Reshaping a minibinder for a NUDIX protein

The target is a NUDIX domain-containing protein from Promineifilum sp., possibly just one domain of it: MNAQMPEAWKVRLSRLVRRRPFNFLLALAVNLIVPRQRLGAALVTFNSDEEVLLLRHVFRPANPWGLPGGWLDRNESPSDCLKRELLEETGLQVDLGPPLLASYISPPSHVVIAYLGWLRPGRMNFSGEILEACWFPLDRLPEPLWPFNHQAIAAGLDVIRSTPQRAAARMDEGRQPA

The starting binder has 64 residues: MNYTYDIEIREYPDPKTGDLEKNVFITRTDDDGNTTQVILFTKDGKAYLLVIDPDGDYFLAKLN

In silico complex, binder last:
């Protein structure tokens, strides 16, 4: 029989870790220590001139311009989040299309999902958090603008250009506010 | 009860690293319009699985 003294303590340690009370306590500790990830949703929407809607935020002085959207509330789908946020921020209803881009962003650690969508016709009424909304030509986007927004806009443009009949029909159904 | 599935697959270069990041979106819709979204995506050499149920409850798993 070989002398396996160092291996014997390894066997004992592995058996201790497998015990049910230890596994439960480890799982509990991981759930208490691992930070929960915030989830955000953003809307890419174009008018008939292929200009993208951006909102200017009151409380973001370093990066005031961004895609419409916000944080998901508890037990809120991304589509419900975008419908709520657009109604709160602009007073408009939105019809959602396909997802465009998902990314992990840190710091702070969060996940953002961008969706293509179309605003229903109407006049905008801004919440107190929004200074203004503007349609920007894609060659004249404001600076600074987070790289995620640039990539989401590019993905949205690829989609509407790949299905121009469908995109054009939806844009023509309503006039966009100037 | 039937389900429809919409699948979107996209790639984009990370603007800082040039690495090709991948997104796979699977949206399952039931006959009542309830959706489940499953999203596999990469960032900075890591892969993530995000599942969002019809009620908006979700979990995120880091795969590597």
């Amino acid at each position: 029989m070989n002398a396996q003294m160092p291996e014997a303590w390894k066997v004992r340690l592995s058996r201790l870790v497998r015990r049910r009370p230890f596994n439960f306590l480890l799982a509990l500790a991981v759930n208490l220590i691992v930070p929960r990830q915030r989830l955000g949703a953003a809307l890419v929407t174009f008018n008939s001139d292929e200009e993208v809607l951006l909102l200017r935020h009151v409380f973001r002085p370093a990066n005031p311009w961004g895609l419409p959207g916000g944080w998901l509330d508890r037990n809120e789908s991304p589509s419900d989040c975008l419908k709520r946020e657009l109604l709160e921020e602009t007073g408009l209803q939105v019809d959602l299309g396909p997802p465009l881009l998902a990314s992990y962003i840190s710091p702070p650690s969060h996940v953002v999902i961008a969706y293509l969508g179309w605003l229903r016709p109407g006049r905008m009424n801004f919440s107190g958090e929004i200074l203004e909304a503007c349609w920007f030509p894609l060659d004249r986007l404001p600076e600074p603008l987070w790289p995620f927004n640039h990539q989401a806009i590019a993905a949205g443009l690829d989609v509407i250009r790949s299905t121009p009949q469908r995109a054009a029909a939806r844009m023509d159904e309503g006039r966009q506010p100037a | 009860m039937n389900y429809t599935y919409d699948i979107e697959i996209r790639e984009y270069p990370d603007p800082k690293t040039g690495d090709l990041e991948k997104n796979v979106f699977i949206t399952r819709t039931d006959d009542d319009g309830n959706t489940t979204q499953v999203i596999l995506f990469t960032k900075d050499g890591k892969a993530y699985l995000l599942v969002i149920d019809p009620d908006g409850d979700y979990f995120l798993a880091k795969l590597n």

The binder presents its strands to a site that includes target strand residues P98, L100 to I105, L39, V111, I113 and Y115. Around these lie target Q37, the stretch from N75 to P78, and helix residues P147 and Q151. Every structure and outcome here is computed rather than measured. Each round applies its swaps, always to binder residues, to the best design so far.

Round 1. E8→N + K43→R + G56→A + L60→V. E8 has no steady partner, K43 rests against target Y104, G56 skims target N75 to S77, and L60 meets target Q37. Which binds more strongly, this variant or the start? Prediction: the start, so we keep it. R43 and V60 retain the old partners, N8 finds none, and A56 grazes only N75. Such modest contact changes do not explain the loss.

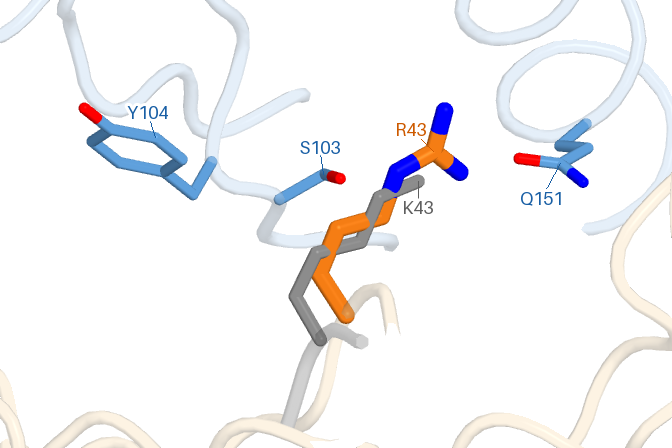
K43→R near target S103, Y104 and Q151, with the old side chain gray, the new one orange and target residues blue. Dashes in these pictures mark polar contacts in a single prediction; the text counts only contacts that most of the models share.

Round 2. P15→I changes a loop proline lying against target P147 and Q151. Would this be a step backward? Prediction: no, a step forward, and we carry it on. I15 sits against target H150 and Q151. Its branched, nonpolar side chain probably covers this helix surface better than the compact proline ring.

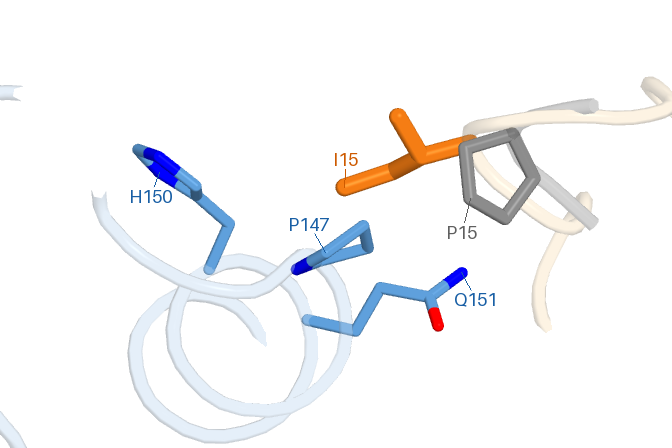
P15→I beside target P147, H150 and Q151.

Round 3. I52→L alters a strand residue touching target L39 and P78. Which way, if any, would binding move? Prediction: downward, so I52 stays. Leucine keeps P78 but loses L39, and binder Y58 loses touch with target R36. The two side chains are equally large, so shape is the likely issue: isoleucine branches nearer the backbone and tends to suit strands.

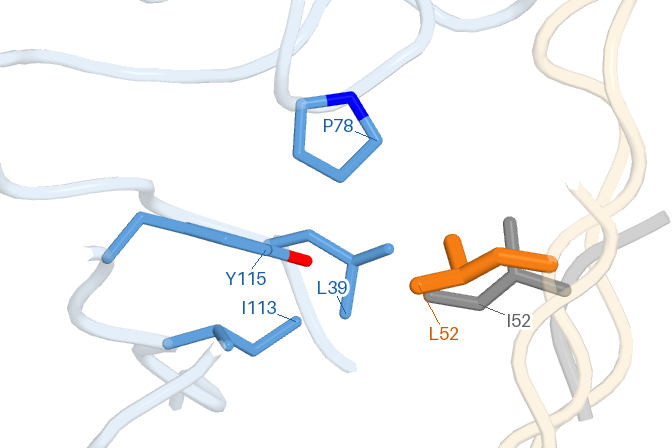
I52→L among target L39, P78, I113 and Y115.

Round 4. N34→K + Q37→E + G56→N + L60→F. N34 has no steady partner, binder Q37 hydrogen-bonds to target Y115, G56 skims target N75 to S77, and L60 touches target Q37 and V111. Is binding unchanged? Prediction: no, it goes up, and all four swaps are kept. K34 stays clear of the target, E37 preserves the hydrogen bond, N56 settles against N75 to S77, and F60 also reaches target Y104. Binder D57 gains a hydrogen bond to N75. Broader coverage may help, but no single swap can claim the credit.

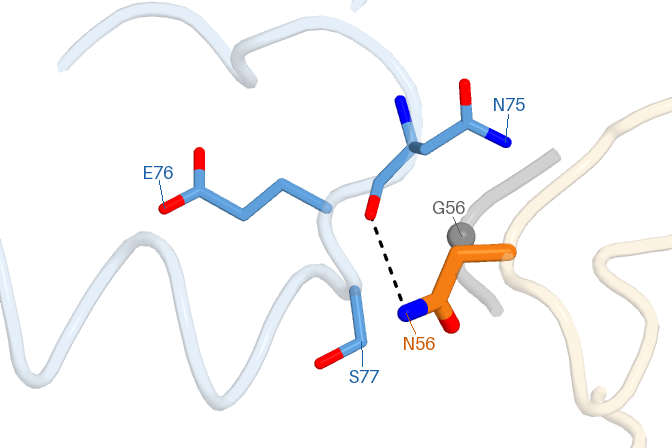
G56→N alongside target N75, E76 and S77.

Round 5. F60→I replaces the ring touching target Q37, Y104 and V111. How does it rank against the best design so far? Prediction: they look equivalent, and F60 stays. Isoleucine keeps Q37 and V111 but misses Y104. Binder L50 picks up target I113, while binder R10 loses its hydrogen bond to target L100. An aromatic ring seems optional here.

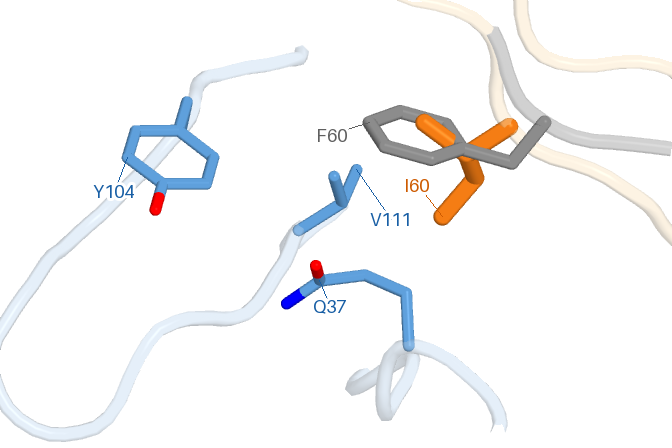
F60→I with target Q37, Y104 and V111.

Round 6. P13→A + F41→R + F60→P. The backbone of P13 hydrogen-bonds to target Q151, F41 lies across target A102 to Y104 and V111, and F60 touches target Q37, Y104 and V111. Is this a step backward? Prediction: yes, binding worsens sharply, and the set is dropped. The variant has no reliably modelled placement. A charge on a largely nonpolar patch or a proline within a strand could each be responsible.

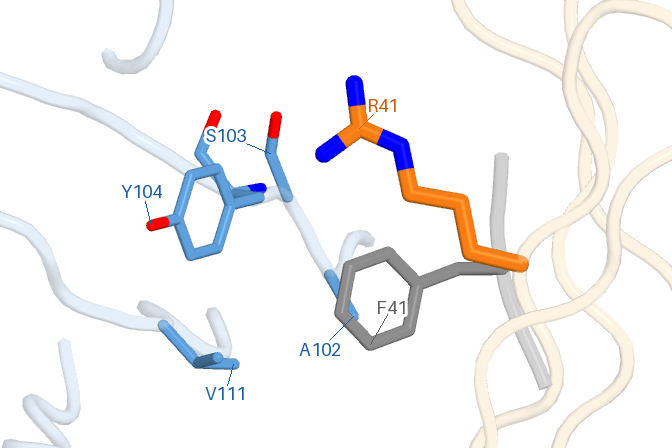
F41→R laid onto the earlier pose, by target A102, S103, Y104 and V111.

Round 7. K16→E + D19→L + A61→K. None of these residues has a steady target contact. In what direction, if any, would binding move? Prediction: upward, and we adopt all three. E16 now meets target P147, while L19 and K61 remain without partners. Binder K43 gains hydrogen bonds to target S103 and the Y104 backbone, though I15 loses a contact with P147 and D57 its bond to target N75. The benefit may be partly indirect.

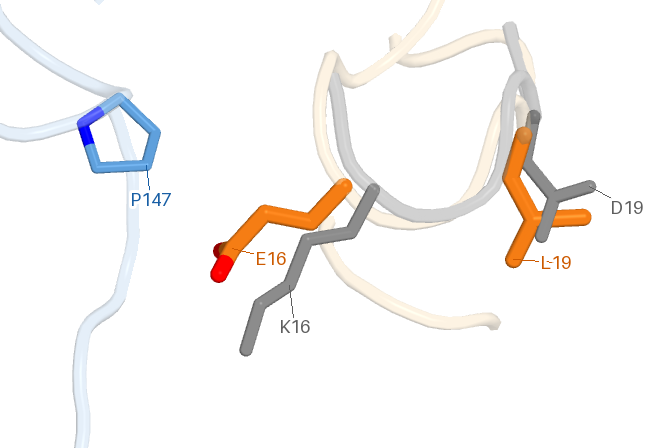
K16→E + D19→L with target P147, the old binder laid onto the new pose.

Round 8. R28→Y + I52→L. R28 has no steady partner, and I52 touches target P78. Does binding stay the same? Prediction: no, it goes down, and neither swap is kept. Y28 reaches target V17 and L52 still touches P78, but the binder shifts. Its E8 leaves target P98, and its N56 leaves target N75 and E76. I52→L was unfavorable alone, so R28→Y need not be to blame.

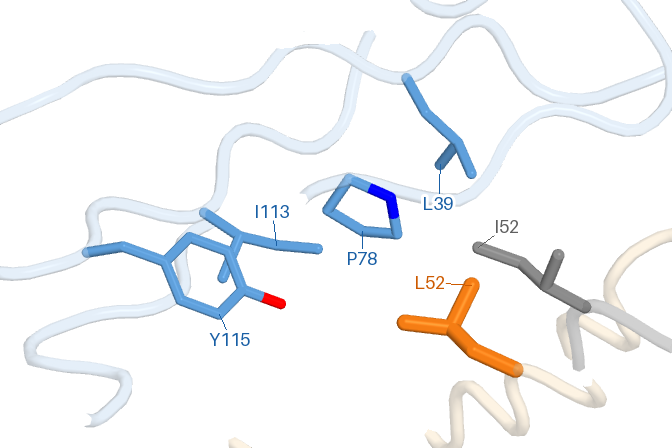
I52→L in the company of target L39, P78, I113 and Y115.

Round 9. E11→L + I26→L + F41→L + Y58→H. E11 and I26 lack steady partners. F41 covers target A102 to Y104 and V111, while Y58 touches target L39 and hydrogen-bonds to the backbone of target Q37. Which binds more strongly, the variant or the best design so far? Prediction: the best design so far, by a wide margin, so it stands. No convincing bound arrangement emerges. Shrinking two aromatic interface residues together is a plausible cause.

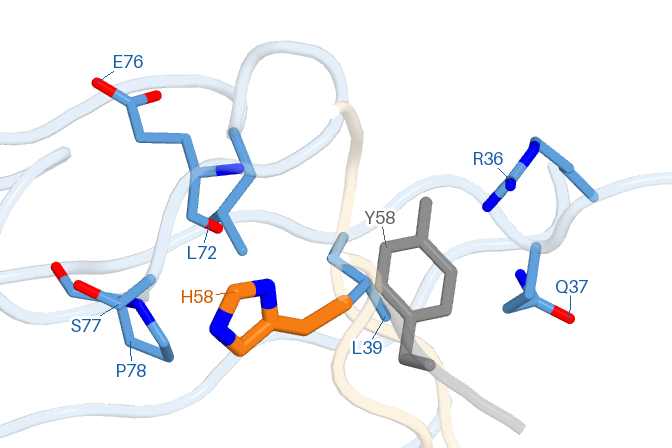
Y58→H laid onto the earlier pose, near target R36, Q37, L39 and P78.

Round 10. N56→G removes the side chain resting against target N75, E76 and S77. Would that set the binder back? Prediction: no, it is more like standing still, and N56 remains. Glycine only brushes those residues, while binder E37 gains contact with target Y115. The asparagine's contacts apparently add little, which suggests that it was not the main source of the gain in round 4.

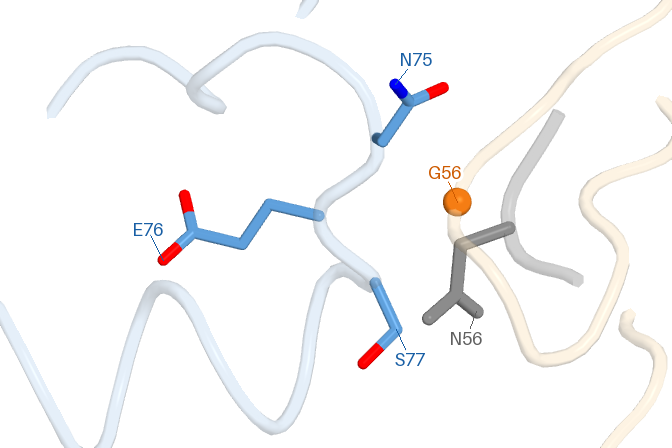
N56→G next to target N75, E76 and S77.

Round 11. E8→I + N56→F. E8 touches target P98, and N56 lies along target N75 to S77. Where would this move binding, if anywhere? Prediction: upward, and both swaps carry forward. The binder shifts, with I8 covering target P98 and P99 while F56 merely grazes N75. Binder D57 forms a salt bridge with target R74, and the I15 backbone hydrogen-bonds to target Q151. Isoleucine should suit nonpolar proline rings, but the two swaps and the shift cannot be disentangled.

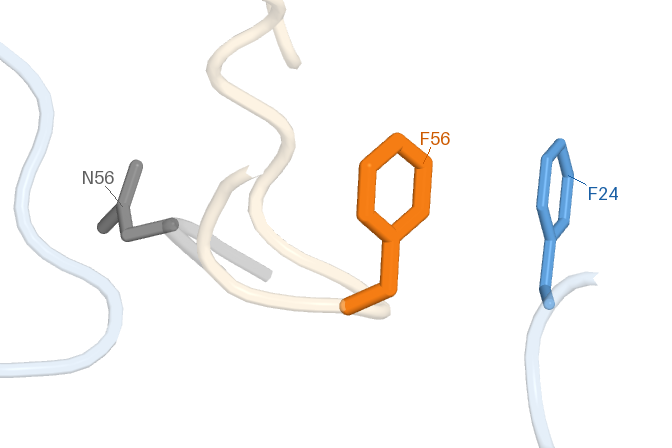
N56→F with target F24, the old binder laid onto the new pose.

Round 12. Y58→Q replaces a tyrosine that lies against target R36, Q37 and L39 and hydrogen-bonds to the Q37 backbone. Does it leave binding unchanged? Prediction: no, binding falls steeply, so Y58 stays. Glutamine finds no steady partner. The binder moves, bringing F59 to target F24 and F60 to target A27 and N31, while I15 and K43 lose their hydrogen bonds. Glutamine can form hydrogen bonds too, so tyrosine's reach and broad, rigid ring probably matter.

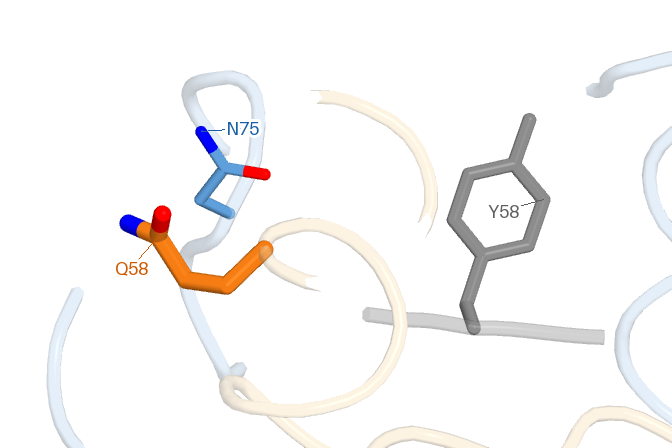
Y58→Q with target N75, the old binder laid onto the new pose.

Round 13. P13→N + D53→E. The P13 backbone hydrogen-bonds to target Q151, and D53 has no steady partner. Does the variant or the best design so far bind more strongly? Prediction: the best design so far, which we keep. N13 only grazes Q151, and E53 gains no partner. Binder I15 also loses its bond to Q151, and D57 its close fit against target R74. Proline may hold the backbone in position, though D53→E could contribute to the loss.

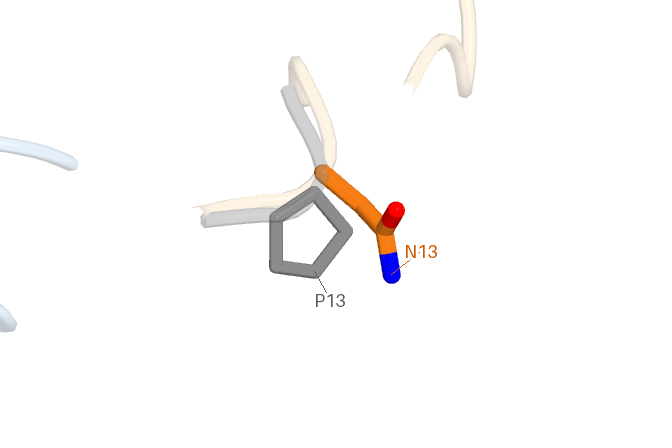
P13→N, with no target residue near enough to be drawn.

Round 14. F56→L changes a residue that just brushes target N75. Is it a step backward? Prediction: no, binding holds about level, and F56 stays. Leucine touches target F24, while binder D57 loses its close fit against target R74. As in round 10, position 56 looks tolerant.

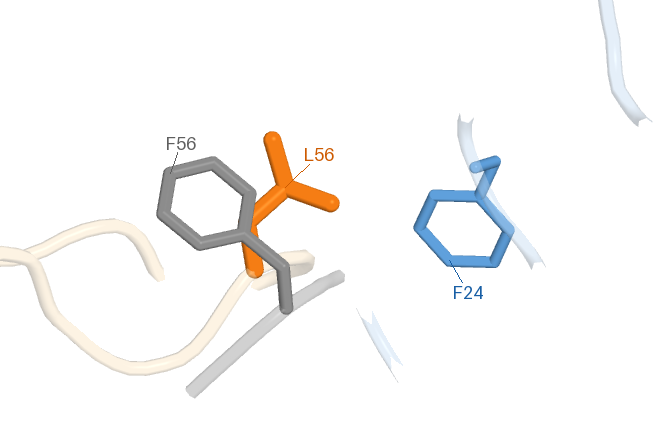
F56→L beside target F24.

Round 15. I8→L + D14→H + E16→Q + K43→N. I8 covers target P98 and P99, D14 grazes target Q151, and E16 meets target P147. K43 rests on target Y104 and hydrogen-bonds to its backbone and to target S103. Which way would binding go, if it moves? Prediction: far downward, and the set is discarded. The binder cannot be placed with confidence. Asparagine may be too short to make lysine's bonds, but the other swaps remain suspects.

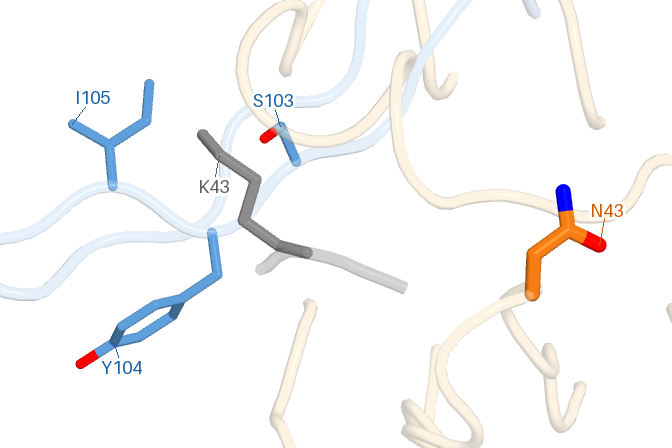
K43→N laid onto the earlier pose, by target S103, Y104 and I105.

Round 16. Y58→A trims to a methyl group the side chain that touches target R36, Q37 and L39 and bonds to the Q37 backbone. Is binding unchanged? Prediction: no, it drops sharply, and Y58 is retained. No dependable pose is found. Together with Y58→Q, this suggests that the tyrosine anchors the binder in a way neither a small nor a flexible polar residue can.

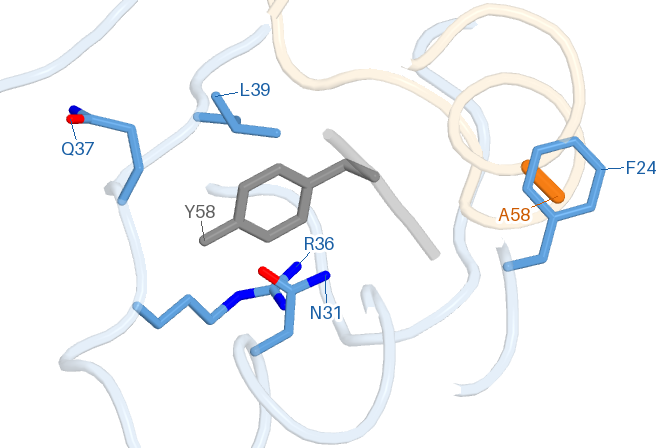
Y58→A laid onto the earlier pose, near target R36, Q37 and L39.

The best design overall comes from round 11 and carries E8→I + P15→I + K16→E + D19→L + N34→K + Q37→E + G56→F + L60→F + A61→K. It is predicted to bind far better than the start, with a confidently modelled interface.

Its sequence: MNYTYDIIIREYPDIETGLLEKNVFITRTDDDGKTTEVILFTKDGKAYLLVIDPDFDYFFKKLN

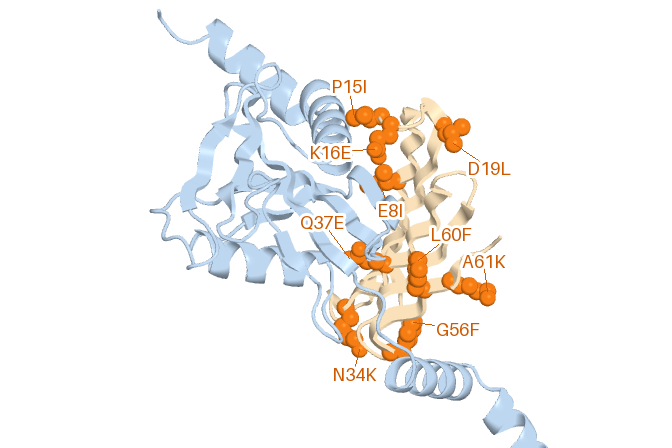
The final complex, with the target pale blue, the binder pale orange and side chains that differ from the start as orange spheres.

So what does this target want? The clearest preferences in the predictions come from single swaps: tyrosine at binder position 58 against target R36, Q37 and L39, isoleucine rather than leucine at 52 by target P78, and isoleucine rather than proline at 15 by target H150 and Q151.

On the weaker evidence of combined swaps, the predictions favor nonpolar I8 on target P98 and P99, aromatic F41 over target A102 to Y104 and V111, long, polar K43 at target S103 and Y104, and rigid P13 by target Q151. Binder R10, Y12, N23 and F25 engage target P99 to A102, and D57 forms salt bridges with target R36 and R74, but none of these was varied.

Position 60 accepts phenylalanine or isoleucine, and position 56 tolerates quite different side chains. Above all, the predictions argue against giving up Y58, and they suggest caution about shrinking or charging F41, shortening K43 or putting proline into the strand at 60.